# Side-chain swaps in a nanobody against RelE

The target is the addiction module toxin RelE from unclassified Acidobacteriota, possibly a single domain of it.

Target sequence: MHVVSHKAIRIFCREHPDASNGLNRWYKVAKRATWASFVEVKQSCNTADFVAPYIVFDVGGNQYRLIAEINFRRQVLFIRSIMTHKEYGKGAWKS

Starting nanobody, numbered sequentially rather than by an antibody scheme: EVQLVESGGGLVQPGGSLRLSCAASGFTLSFYFMSWVRQAPGKGLEWVSYIVGSRGTTNYADSVKGRFTISRDNSKNTLYLQMNSLRAEDTASYYCARRKFFSNKYDVWGQGTLVTVSS

All structures and binding effects here are computational predictions, with no experimental measurements behind them.

## 1. S54V

The swap S54V, in the binder's CDR2, is predicted to be tolerated, with no real gain or loss. Ser54 hydrogen-bonds to the target's Asp49 through both backbone and side chain. Valine has no hydroxyl and keeps only the backbone bond, but it adds packing and a backbone hydrogen bond with target Phe50. These changes may cancel out. The starting design remains the running best.

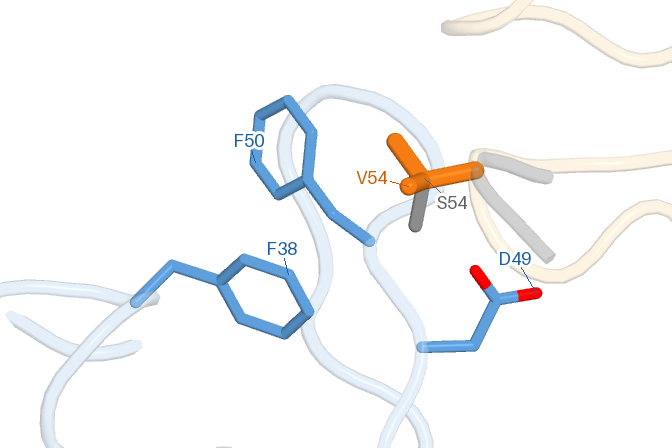
S54V beside target Phe38, Asp49 and Phe50, with the old side chain in gray, the new one in orange and target residues in blue. Here and below, any dashes link polar atoms that lie close in one sampled model; the text goes by what most predictions agree on, which may be fewer bonds.

## 2. F101E + F102Y

For F101E + F102Y in CDR3, the predicted effect is negative. Binder Phe101 lies against the target's Val51, Tyr54, Ile67 and Tyr88, and binder Phe102 against Tyr54, Ile67 and Ser81. The candidate cannot be placed reliably on the target. A charge and an extra hydroxyl may suit this largely hydrophobic surface poorly, though their effects cannot be separated.

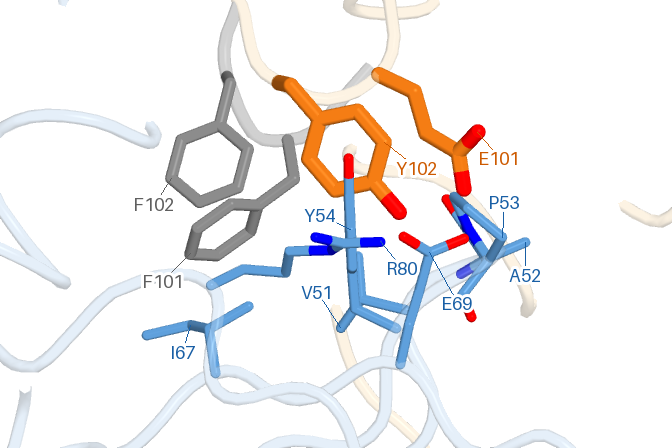
F101E + F102Y laid onto the earlier design's pose, near target Val51, Tyr54, Ile67 and Glu69.

## 3. F31L + S103T

Combining F31L in CDR1 with S103T in CDR3 is expected to hurt. Binder Phe31 rests on target Phe50 and shares a backbone hydrogen bond with target Ala52, while binder Ser103 only grazes target Ser95. The candidate's binding geometry is uncertain. Losing the contact between aromatic rings is a plausible cause, but neither swap is tested alone.

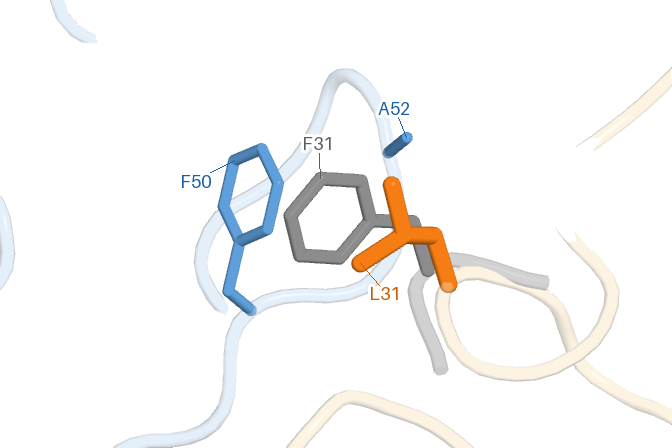
F31L with target Phe50 and Ala52.

## 4. S30I

S30I, in CDR1, is predicted to be damaging. Binder Ser30 makes only glancing contact with target Phe50, and with the larger, hydrophobic isoleucine no dependable complex emerges. So light a contact does not explain the result.

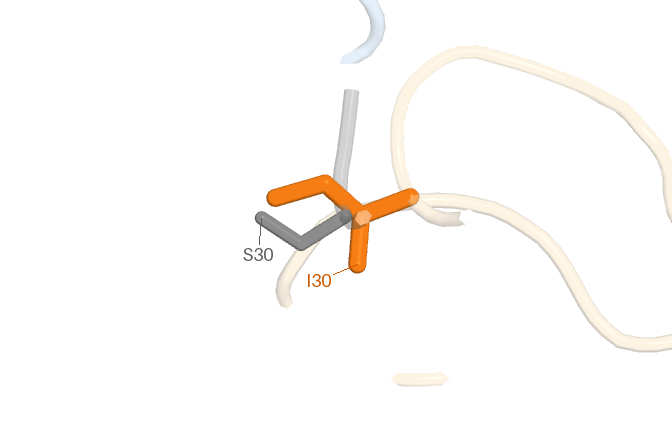
S30I, with no target residue close enough to be drawn.

## 5. Y106N

The predicted effect of Y106N in CDR3 is negative. Binder Tyr106 just brushes target Trp93, yet the asparagine candidate has no well-defined position on the target. The ring might support the shape of its own loop, but the contacts offer no explanation.

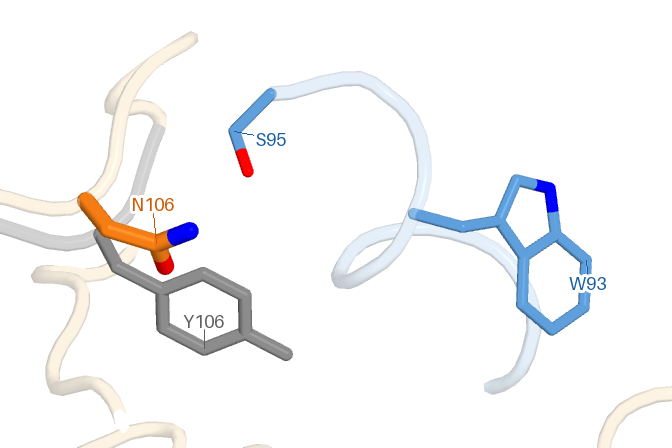
Y106N near target Trp93 and Ser95.

## 6. F102D

F102D is expected to hurt binding. The binder's CDR3 ring lies on target Tyr54, Ile67 and Ser81, and the model cannot settle on a complex with aspartate in its place. A short, charged side chain would cover less of this patch and pay a price for shedding water, which probably accounts for the loss.

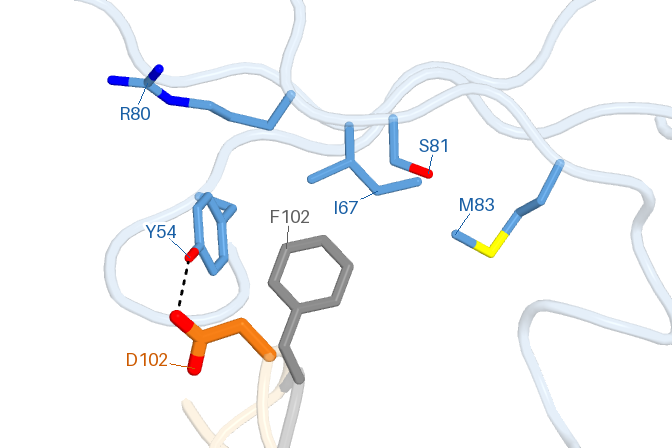
F102D among target Tyr54, Ile67, Arg80, Ser81 and Met83.

## 7. R55G

In CDR2, R55G is predicted to be damaging. Binder Arg55 forms a salt bridge with target Asp58, hydrogen-bonds to the backbone of Thr47 and lies along Asp49, which it also bonds through its own backbone. The glycine candidate yields no trustworthy pose. Arginine's interactions seem to outweigh any repulsion from the target's nearby Arg65, and glycine may also loosen the loop. The starting design is still the running best.

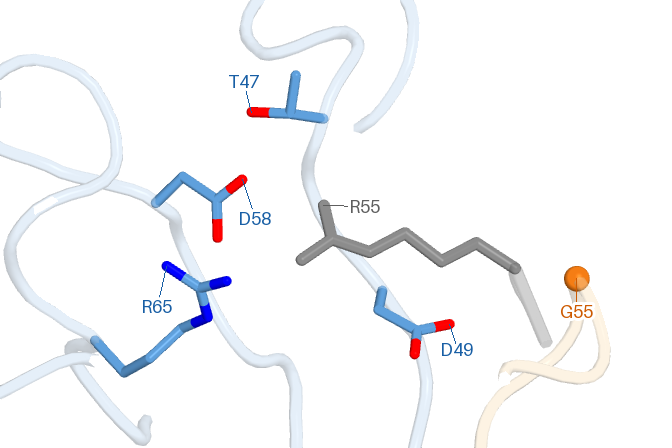
R55G with target Thr47, Asp49, Asp58 and Arg65.

## 8. F101L

F101L, in CDR3, is expected to help. Leucine keeps phenylalanine's contacts with target Val51, Tyr54 and Tyr88, trades Ile67 for Ala92, and adds a backbone hydrogen bond to Ala52.

The whole pose shifts. Binder Tyr32 and Lys100 now meet target Ala52, and Lys100 also reaches Pro53. Binder Trp47 loses its packing on target Trp93, as do binder Tyr50 and Arg99 on Ala92. A smaller side chain that is still hydrophobic may let CDR3 sit closer to the target's loop at Ala52. This candidate becomes the running best.

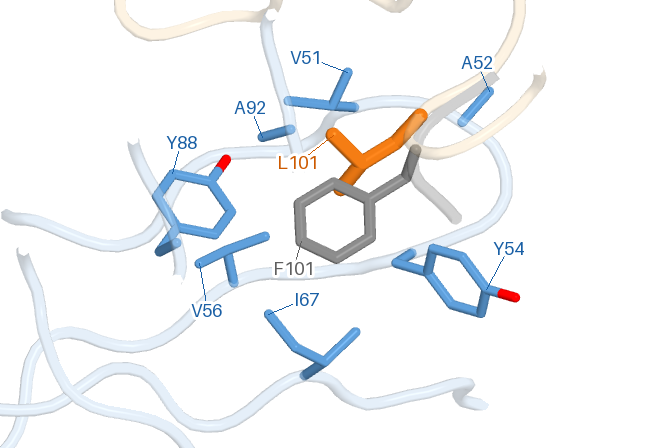
F101L among target Val51, Ala52, Tyr54, Ile67, Tyr88 and Ala92.

## 9. Y32W + Y50G

For Y32W in CDR1 together with Y50G in CDR2, the predicted effect is strongly positive. Binder Trp32 lies on target Ala52, as the tyrosine did. Binder Gly50 gives up nearly all of tyrosine's contact with target Trp93, but the binder's framework Trp47 and CDR2 Asn59 now press on that ring. Hydrogen bonds from binder Ser54 to target Phe50, and from binder Arg55 to target Thr47, are lost.

Removing the side chain may make room for the target's Trp93, while the binder's new tryptophan offers Ala52 a broader surface. Neither swap can take the credit alone, and both join F101L in the running best.

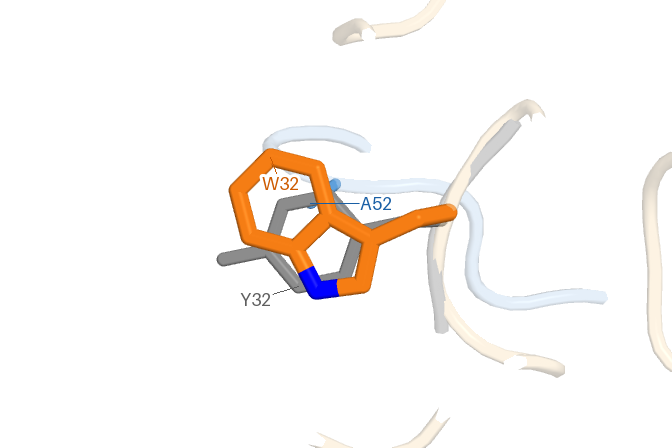
Y32W against target Ala52.

## 10. F102L

The CDR3 swap F102L is predicted to be damaging. In the running best, binder Phe102 spans the target's Tyr54, Ile67, Met83, Tyr88, Gly91 and Ala92. Leucine reaches only Tyr54 and Ile67. Binder Leu101 exchanges target Ala92 for Ile67, and binder Val52 picks up target Tyr88. As aspartate also fared badly here, the site appears to need both hydrophobicity and the breadth of a ring.

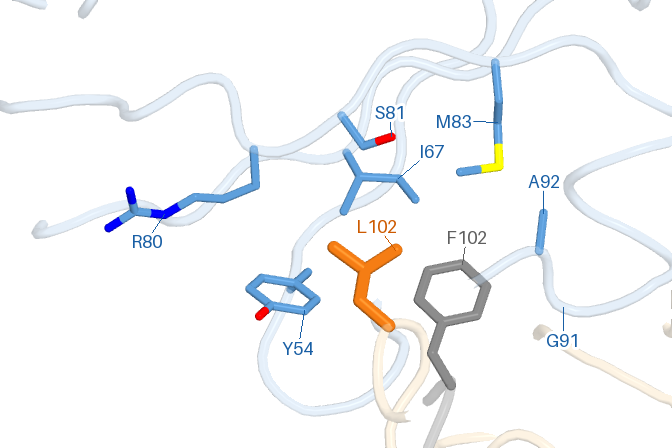
F102L among target Tyr54, Ile67, Met83, Gly91 and Ala92.

## 11. R99F

R99F, in CDR3, is expected to hurt severely. Binder Arg99 donates a hydrogen bond to the backbone of target Ala92, near the end of the target chain. Phenylalanine cannot do this, and the candidate's placement becomes unreliable. The missing bond, a poor fit of the rigid ring, or both could be responsible.

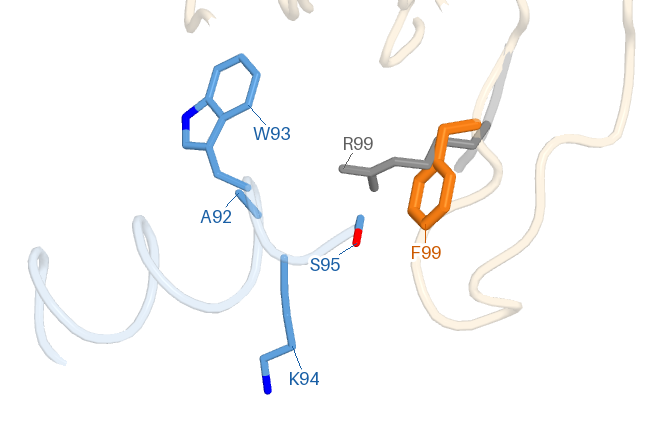
R99F laid onto the earlier design's pose, beside target Ala92, Trp93, Lys94 and Ser95.

## 12. S103Y

With S103Y in CDR3, the predicted effect is neutral. Binder Ser103 skims target Lys94 and Ser95, and tyrosine makes an equally faint contact with target Pro53. The position seems to lie at the rim, where a large ring fits but adds little. The running best keeps its serine.

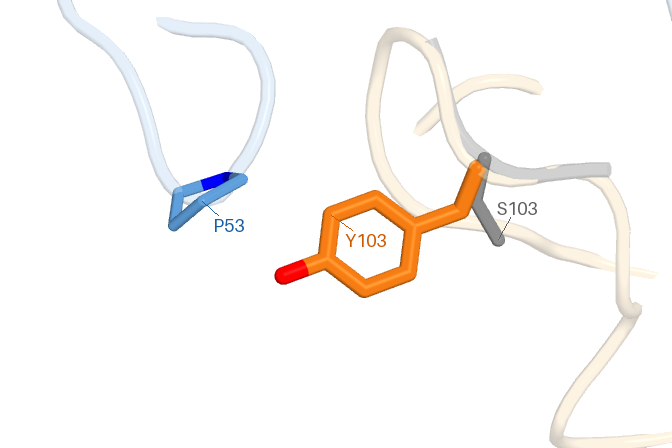
S103Y near target Pro53.

## 13. G53Y + F102Y

Pairing G53Y in CDR2 with F102Y in CDR3 is predicted to be highly damaging. Binder Gly53 sits just within reach of target Asp49 and Val51, while binder Phe102 fills the patch around target Tyr54, Ile67 and Met83. No convincing complex is obtained. A ring replacing glycine could crowd the target's strand, and a hydroxyl could be awkward in the hydrophobic patch. F102Y has appeared in two unfavorable pairs but never alone, so its share is unknown.

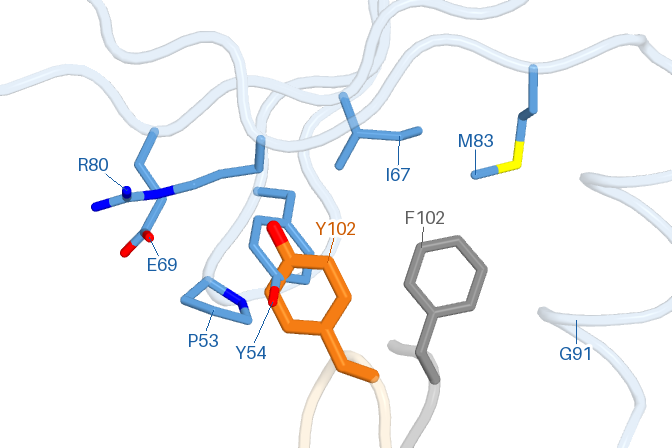
F102Y laid onto the earlier design's pose, near target Tyr54, Ile67, Glu69 and Met83.

## 14. S54Q

S54Q has a strongly negative predicted effect. Glutamine keeps this CDR2 position's backbone bond to target Asp49 but loses serine's side-chain bond. Binder Arg55 gains contact with Asp49, but CDR3 suffers: Lys100 leaves target Ala52 and Pro53, and Leu101 loses its backbone bond to Ala52. Valine also lacked the hydroxyl and was tolerated in the starting design, so glutamine's length is the likelier problem.

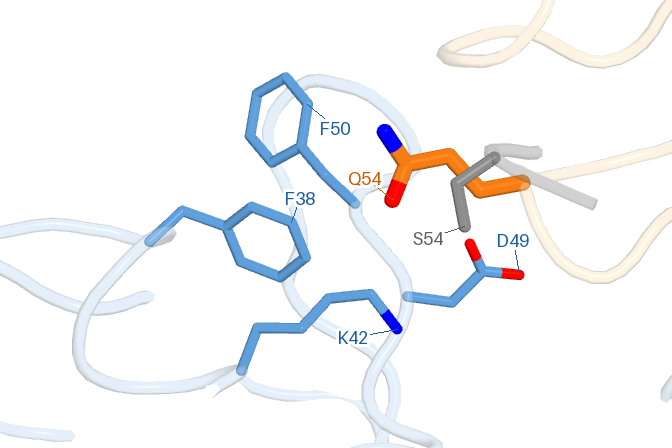
S54Q with target Phe38, Lys42, Asp49 and Phe50.

## 15. F31Q + N59G

Together, F31Q in CDR1 and N59G in CDR2 are expected to hurt badly. Binder Gln31 still touches target Phe50 and keeps the backbone bond to Ala52, but it replaces an aromatic face with a polar amide. Binder Gly59 loses asparagine's packing on target Trp93 and merely grazes Gly89 and Lys90. Binder Arg55 also moves near the like-charged target Arg65. Poorer cover for either target ring could explain the drop.

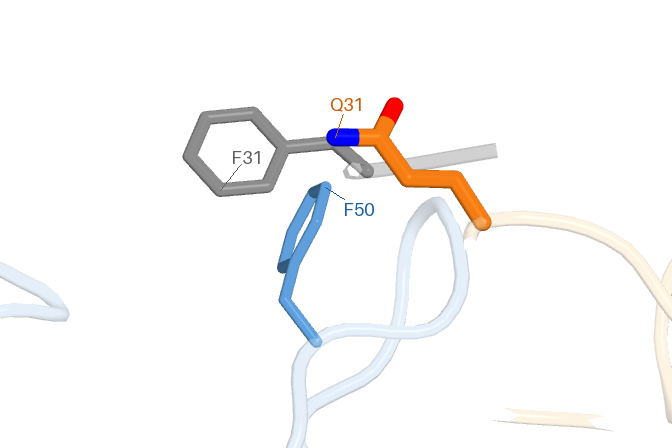
F31Q beside target Phe50.

## 16. F33R

The predicted effect of F33R in CDR1 is negative. Like phenylalanine, arginine lies against target Ala92 and Trp93, and it adds hydrogen bonds to the backbone of Ala92, Trp93 and Lys94. However, binder Arg99 loses its bond to Ala92, and binder Phe102 its packing there. The new arginine may compete with Arg99 for the same stretch of backbone, a reminder that new hydrogen bonds can displace useful ones.

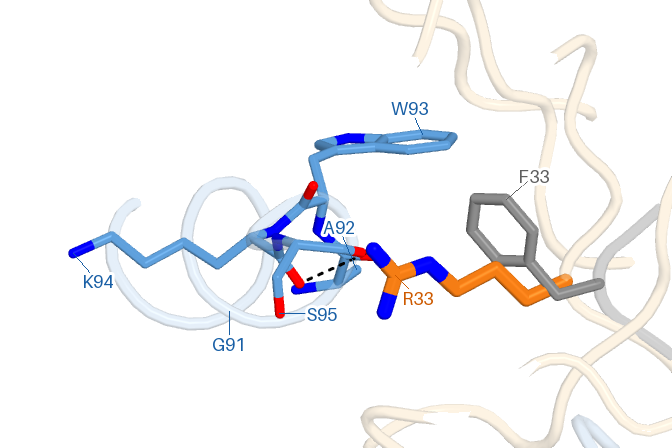
F33R along target Ala92, Trp93 and Lys94.

## 17. S54T

S54T, in CDR2, is predicted to be advantageous. Threonine keeps serine's backbone and side-chain bonds to target Asp49, packs against Phe38, and bonds to the backbone of Phe50 through both its own backbone and its hydroxyl. Binder Arg55 gains packing and a backbone bond with Asp49, although it also nears target Arg65.

Threonine seems to unite serine's hydroxyl with valine's compact branching, without the length of glutamine. The swap is carried into the running best.

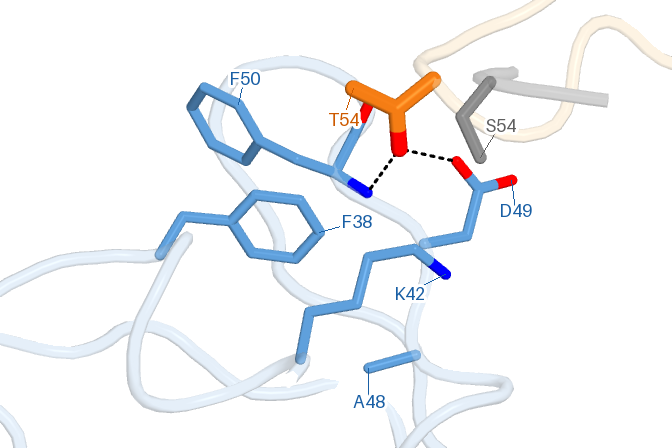
S54T with target Phe38, Asp49 and Phe50.

## 18. G50T

G50T, in CDR2, is expected to hurt greatly. Where glycine hardly meets target Trp93, threonine packs against it and hydrogen-bonds to its backbone. Elsewhere, binder Phe33, Leu101 and Phe102 gain contacts, but binder Thr54 loses target Phe38 and binder Lys100 loses target Ala52 and Pro53. A side chain here may push the binder into a poorer overall fit, which would agree with the earlier gain when tyrosine was removed alongside Y32W. The running best retains glycine.

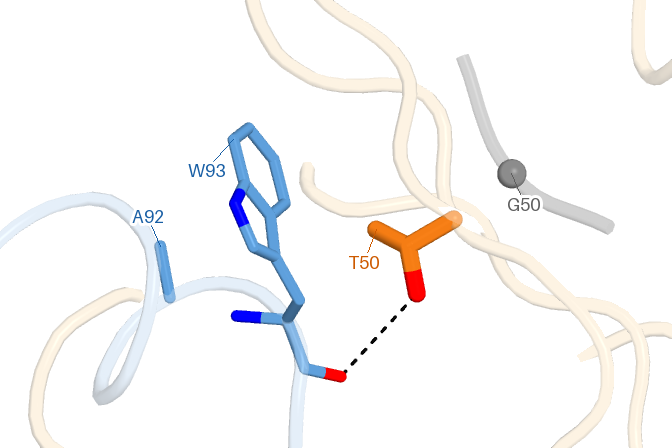
G50T next to target Ala92 and Trp93.

## The resulting design

The overall best carries Y32W + Y50G + S54T + F101L. It is predicted to bind far better than the starting nanobody, and its interface is modelled with confidence.

Final sequence: EVQLVESGGGLVQPGGSLRLSCAASGFTLSFWFMSWVRQAPGKGLEWVSGIVGTRGTTNYADSVKGRFTISRDNSKNTLYLQMNSLRAEDTASYYCARRKLFSNKYDVWGQGTLVTVSS

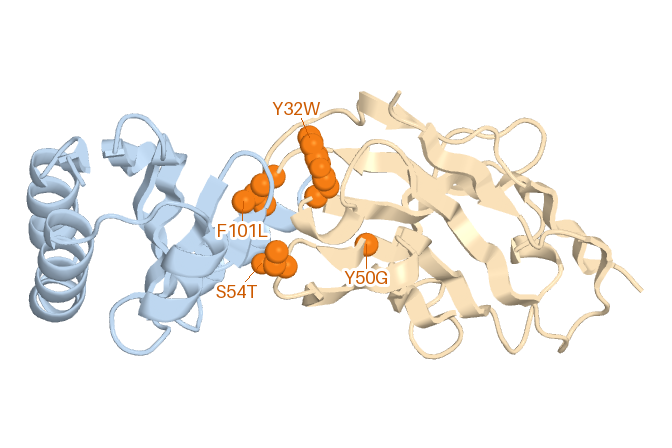
The whole final complex, with the target in pale blue, the binder in pale orange and the side chains that differ from the start as orange spheres.

## What this target wants from a binder

On the target's hydrophobic patch around Tyr54, Ile67 and Tyr88, the predictions favor two different shapes from CDR3: leucine at binder position 101 and phenylalanine at 102.

Along the target's stretch from Asp49 to Pro53, they favor backbone hydrogen bonds from binder positions 31, 54 and 101, with threonine's short, hydroxyl-bearing side chain at 54. Binder Phe31 covers target Phe50 and binder Trp32 covers Ala52, although both positions were changed only in pairs. Binder Arg55 supplies the salt bridge to target Asp58.

Around target Trp93, they favor glycine at binder position 50, with binder Phe33, Trp47, Val52 and Asn59 surrounding the ring and Arg99 bonding to the backbone of target Ala92.

The predictions argue against a charged or smaller residue at binder position 102, a long one at 54, arginine at 33, threonine at 50, and the loss of Arg55 or Arg99. Light contact is no guarantee of freedom: binder position 103 accepts tyrosine, but the swaps at Ser30 and Tyr106 are both predicted to weaken binding.